Designing a minibinder against RelE

The target is the addiction module toxin RelE from an unclassified Candidatus Melainabacteria, possibly just one domain of it.

Target sequence: MLWNIEIYQTEGGRTPVTEFLNSLPIKHKSKAQFVIDILAEYGPLLKEPFTKHLTGRKLKELRIQASPNIYRIFYFAHIEKKFVLLHAFTKKSEQTPRKEIEIAENRMKNYIRRQKHE

Starting minibinder: QYVVRAPNGEVSEEEADAVMAQLEAEGVPFPDAAEAGPGSQPVHEVEAADESYTVYLLADRDRVLVFVFKD

The predicted pose of the binder on its target:
Amino acid sequence: MLWNIEIYQTEGGRTPVTEFLNSLPIKHKSKAQFVIDILAEYGPLLKEPFTKHLTGRKLKELRIQASPNIYRIFYFAHIEKKFVLLHAFTKKSEQTPRKEIEIAENRMKNYIRRQKHE
Amino acid sequence: QYVVRAPNGEVSEEEADAVMAQLEAEGVPFPDAAEAGPGSQPVHEVEAADESYTVYLLADRDRVLVFVFKD
């Protein structure tokens, strides 16, 4: 059963994940979109190597290997069978910089706060 | 049994057959869908017909999904 994919929108109306994907070479964007479609199709059944849970957090990372680059999309599961894609970046090192995690965490908190007021 | 998935129009039936034959020749193990459910499987690089492919295996209920990306 299909899960809904929502792209996080800033308060100013921008969609940083979409902007990131549009900045990629066409083959890499196509591969990233295909992996996002797999996430929508399989939902919580999707496991490594496609996705990984960040220990101690609600965040999960969608993992896209598009040689020579490695991309990550942080997302979380929200109610009503929805995944919210929060932050996308090129992985440059073995460890994910804390900055990338903080961006995604802040966006998740902002998203949840806005849903409560609506 | 298995089902091959690829981005729209990027992998022909002949290409998919060649990728599957190469996976078998390399002895890539099928995950046990009946026992494990959707499980972690290694990413596998496959060369066939002058092209390179990245392949993911995902156990789904009673079958294995083979996701094929042309590099």

All structures, contacts and outcomes here are predicted by a model, and none has been measured in an experiment.

What do the binder swaps E10D+P42A+L58I do to the starting design? The result ranks higher and becomes the template, the design that new swaps are made on and compared with. The starting design could not be placed reliably on the target. Now the binder's D10, in a loop, forms a salt bridge with target K27, and I58, in strand 3, rests against the hydrophobic side chains of target I38, Y42 and F50. Binder A42, in strand 2, only grazes target P49. The swaps arrive together, so none can claim the gain.

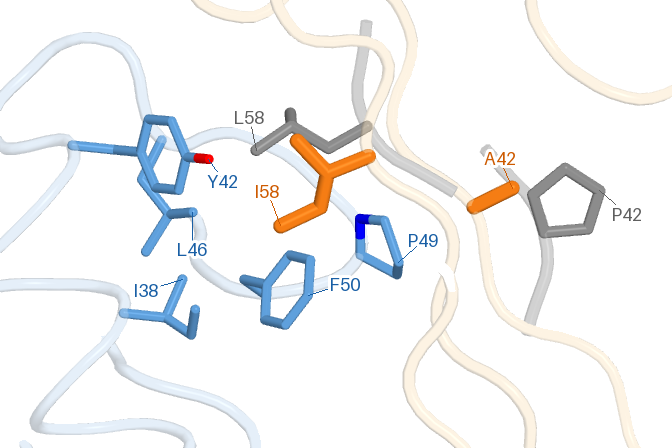
Binder swaps L58I and P42A beside target I38, Y42, L46, P49 and F50, with old side chains gray, new ones orange and target residues blue. Throughout, dashed lines are the polar contacts of just the one model drawn; the text follows the consensus of the predictions, so the two can differ.

How does Y56I, in the binder's strand 3, fare? It ranks lower. The tyrosine lay against target F34 and F50, and with isoleucine the binder's placement becomes uncertain. A shorter, branched side chain probably cannot replace a broad ring between these phenylalanines.

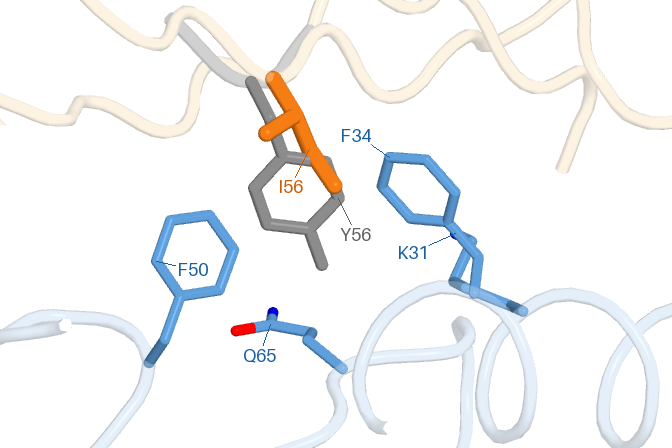
Binder swap Y56I with target K31, F34, F50 and Q65.

What comes of Q41H+D60I? This design ranks far lower. Binder Q41, in strand 2, hydrogen-bonded to the backbone of target L45 and K47 and leaned on L46, K47 and F50. Binder D60, in strand 3, touched target Y42 and hydrogen-bonded to it. With both replaced, no dependable binding arrangement emerges. Losing those polar contacts may be the cause, but the blame cannot be divided.

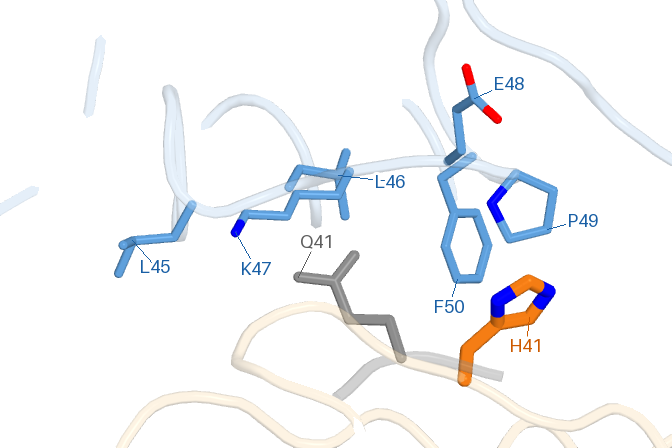
Binder swap Q41H with the target loop from L45 to F50.

Does P38N, in the binder loop before strand 2, change the ranking? The design ranks about level with the template, which stays. Proline sat against target Y42 and L45, whereas asparagine only brushes target K47, and binder F67 loses touch with target I38. Those contacts appear dispensable here.

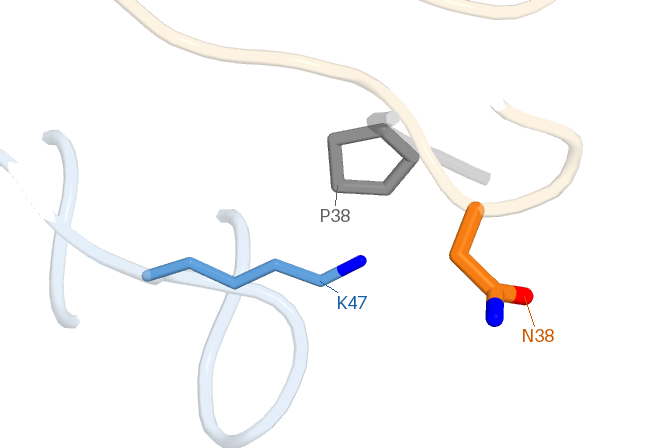
Binder swap P38N near target K47, with the old binder laid onto the new pose.

What happens with Q41E? The design ranks lower, and its position on the target is no longer clear. Glutamate has nearly the shape of glutamine, but it cannot donate hydrogen bonds to backbone carbonyls as an amide can. It also brings a negative charge toward the target loop that holds E48. Either could explain the drop.

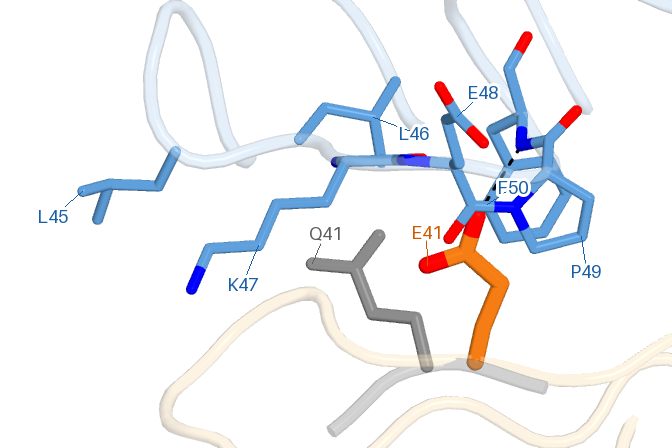
Binder swap Q41E with target L45, L46, K47, E48, P49 and F50.

Where does P38T+Q41G+A42M land? It ranks higher and takes over as the template. Binder T38 keeps contact with target Y42 and adds a hydrogen bond from its backbone to target K47. G41 gives up the glutamine's bonds and just skims target E48, P49 and F50, while M42 makes only light contact. Binder G39 now pairs backbone to backbone with target K47, and binder Y56 reaches target V35 and the backbone of Q65. Binder P7, V43 and F67 lose contacts with target F34, P49 and I38, respectively. Backbone bonding plausibly makes up for the glutamine, though no swap is tested alone.

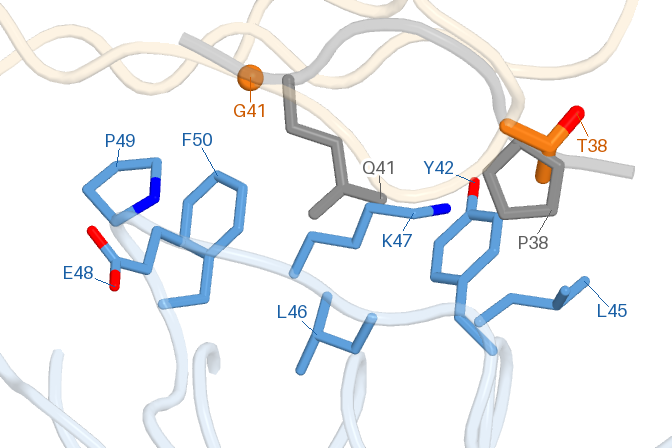
Binder swaps Q41G and P38T with target Y42 and the loop from L45 to F50.

What is the effect of E45Y, in strand 2 of the binder? The design ranks lower. Glutamate had only glancing contact with target Q65 and S67, while tyrosine lies against Q65 and hydrogen-bonds to it. The contacts do not explain the loss, a reminder that an added bond need not improve a design.

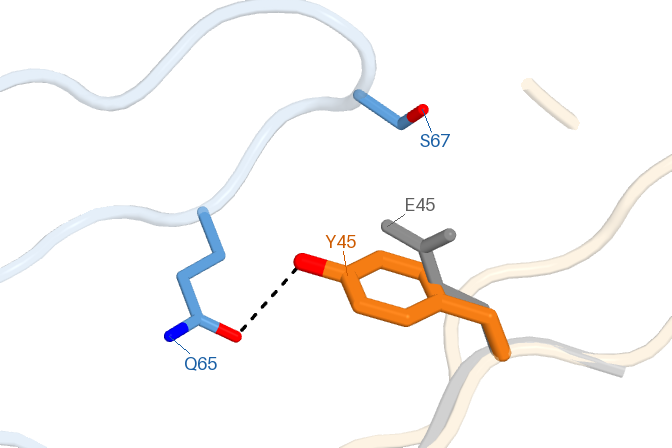
Binder swap E45Y with target Q65 and S67.

How does L65P, in the binder's strand 4, compare? It ranks much the same, and the template is kept. Leucine scarcely reached target Y42, and proline has no lasting contact with the target. Binder Y56 slips off target V35, and binder D60 comes near the similarly charged target E41. Proline often disrupts strands, but this peripheral position seems to tolerate it.

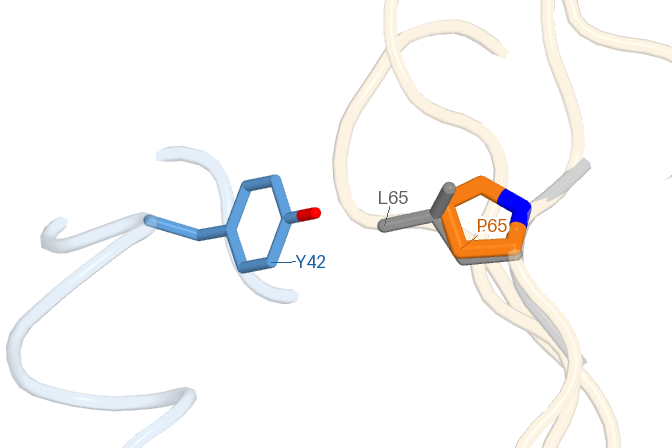
Binder swap L65P with target Y42.

What follows from T38V+G39Q+M42I? The design ranks far lower, with no trustworthy placement. In the template, binder T38 and G39 both bonded to target K47 through their backbones, and M42 lightly touched target P49 and F50. Glutamine adds bulk where glycine allowed a close approach, which might upset that pairing, but the other swaps may also contribute.

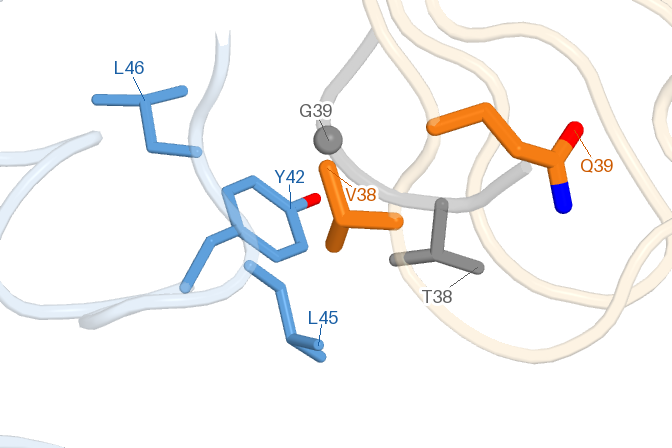
Binder swaps T38V and G39Q with target Y42, L45 and L46.

How does the binder respond to G41S+I58V+F69V? It ranks far lower, and the model cannot settle where it sits. Binder I58 covered target I38, Y42 and F50, and F69, in strand 4, lay against target K31 and F34. Valine shrinks both hydrophobic side chains, while serine adds a side chain where G41 skimmed the target loop. Lost packing and crowding are both possible, and this design cannot separate them.

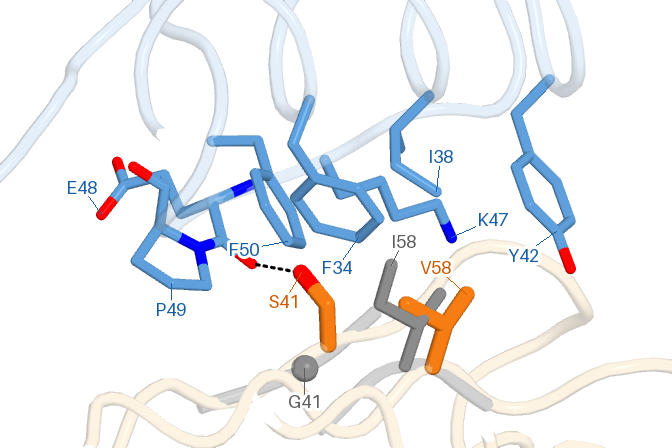
Binder swaps I58V and G41S with target F34, I38, Y42, K47, E48, P49 and F50.

What about G39F+D71E? The pair ranks lower. Binder F39 presses against target Y42, L45, L46 and F50, but glycine's backbone pairing with target K47 is gone. At the binder's tail, E71 keeps the salt bridge to target K31 and touches S67, but loses a backbone hydrogen bond to target K27. Binder V43 regains target P49, while binder T38 and D60 leave target Y42. The new packing apparently fails to repay what is lost.

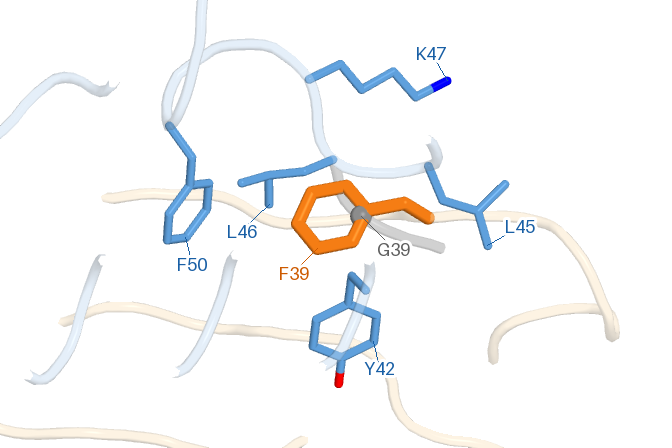
Binder swap G39F with target Y42, L45, L46, K47 and F50.

Does it matter if I58L restores the original leucine? The ranking hardly moves, so isoleucine stays. Leucine still meets target Y42 and F50, though not I38. Binder P7 and V43 pick up target F34 and P49, and binder Y56 loses target V35. Either hydrophobic side chain seems to suit this site, which suggests that L58I alone did not drive the first gain.

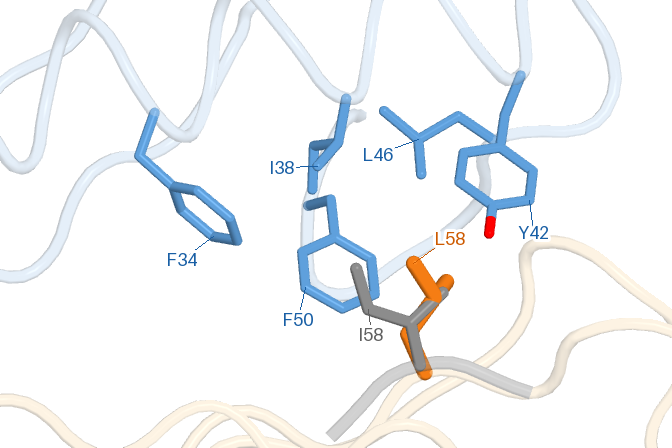
Binder swap I58L with target F34, I38, Y42, L46 and F50.

How does N8D+M42A turn out? It ranks higher, and both swaps enter the template. Binder D8, in a loop, hydrogen-bonds to target S30 as asparagine did, and A42 skims target P49 and F50 as methionine did. Binder Y56 shifts from target V35 to K31, and the backbone bond to target K27 passes from binder D71 to K70. These small changes do not clearly explain the gain, although a negative charge might suit the target helix carrying K27 and K31.

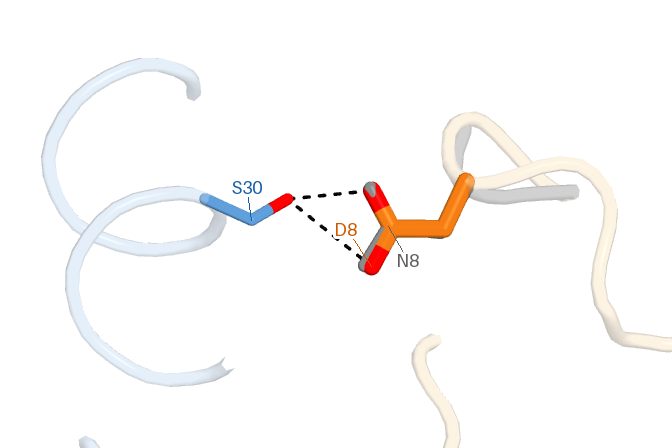
Binder swap N8D with target S30.

What does T38Y+E45N bring? This design ranks lower. Binder Y38 keeps threonine's contacts with target Y42 and K47 and adds L45, while binder N45 turns a faint contact with target Q65 into a hydrogen bond. However, binder T54 loses its hydrogen bond to target K31, and binder Y56 moves from K31 back to V35. The cause is unclear, but this is the second design to replace binder E45, gain a bond to Q65 and still fall.

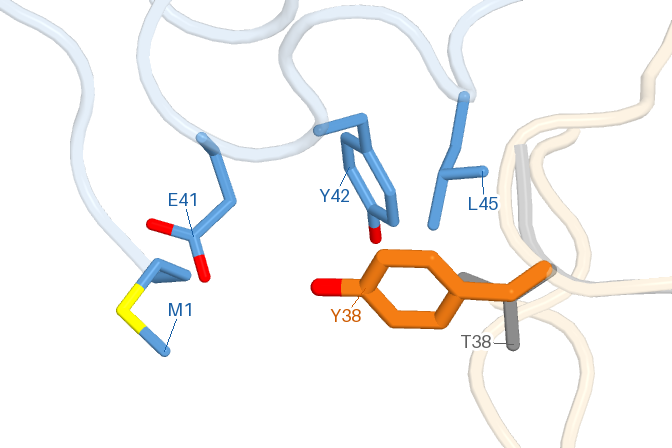
Binder swap T38Y with target M1, E41, Y42 and L45.

Where does S40P, in the binder's strand 2, leave the design? It ranks far lower. Serine only brushed target K47, and proline brushes K47 and E48, so the larger changes are next door. Binder T38 and G39 lose their backbone bonds to target K47, and binder V43 leaves target F50. Instead, T38 bonds to the backbone of target L45, and binder G41 pairs with target E48. Proline's rigid ring and missing backbone NH probably force a less favorable alignment with the target loop.

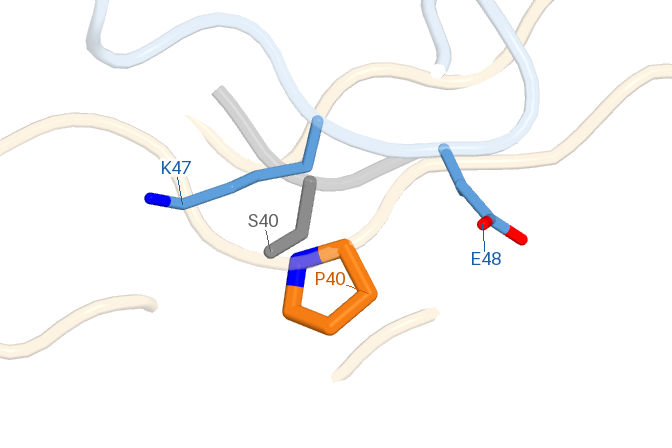
Binder swap S40P with target K47 and E48.

What does F67V do in the binder's strand 4? The design ranks higher and becomes the template. Valine touches target F34, as phenylalanine did. Binder I58 now reaches F34 too, and binder Y56 trades target K31 for V35. Binder T54 loses its hydrogen bond to K31, and binder D60 sits near the negative charge of target E41. The smaller side chain, well suited to strands, may let its neighbors settle around the target helix.

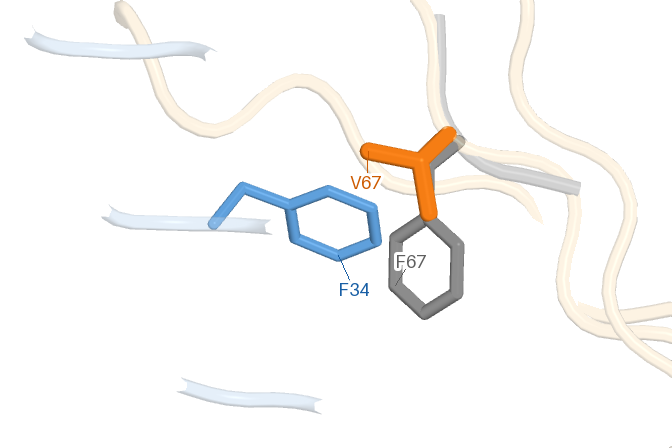
Binder swap F67V with target F34.

That design is the best overall. It ranks far higher than the start, its predicted interface is confident, and it carries N8D+E10D+P38T+Q41G+P42A+L58I+F67V.

Final minibinder: QYVVRAPDGDVSEEEADAVMAQLEAEGVPFPDAAEAGTGSGAVHEVEAADESYTVYLIADRDRVLVVVFKD

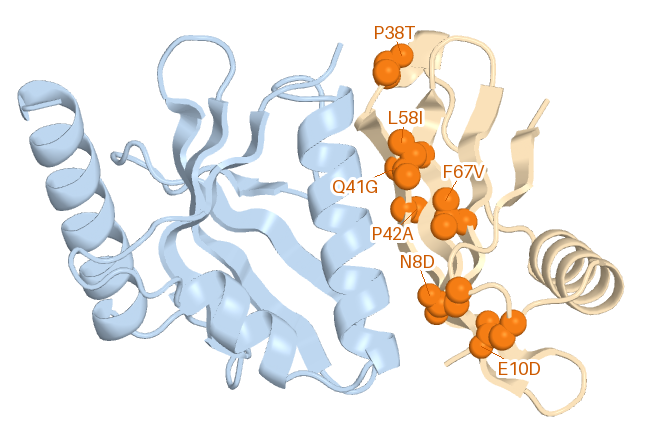
The final complex, with the target pale blue, the binder pale orange and side chains that differ from the start as orange spheres.

Against this target, the predictions favor a hydrophobic sheet face covering target F34, V35, I38, Y42 and F50. On the binder, that means an aromatic tyrosine at 56, isoleucine or leucine at 58 and a compact valine at 67, supported by V43 and F69. Binder T38 and G39 bond through their backbones to target K47, and the best-ranked design keeps positions 39 to 42 small. Along the lysine-bearing target helix, the predictions favor acidic partners: binder D8 meets target S30, D10 meets K27 and D71 meets K31.

They argue against isoleucine at binder position 56, proline at 40, glutamate at 41 and tyrosine at 45. Bulk at 39, valines at 58 and 69, and isoleucine at 60 also call for caution, though each appears only alongside other swaps.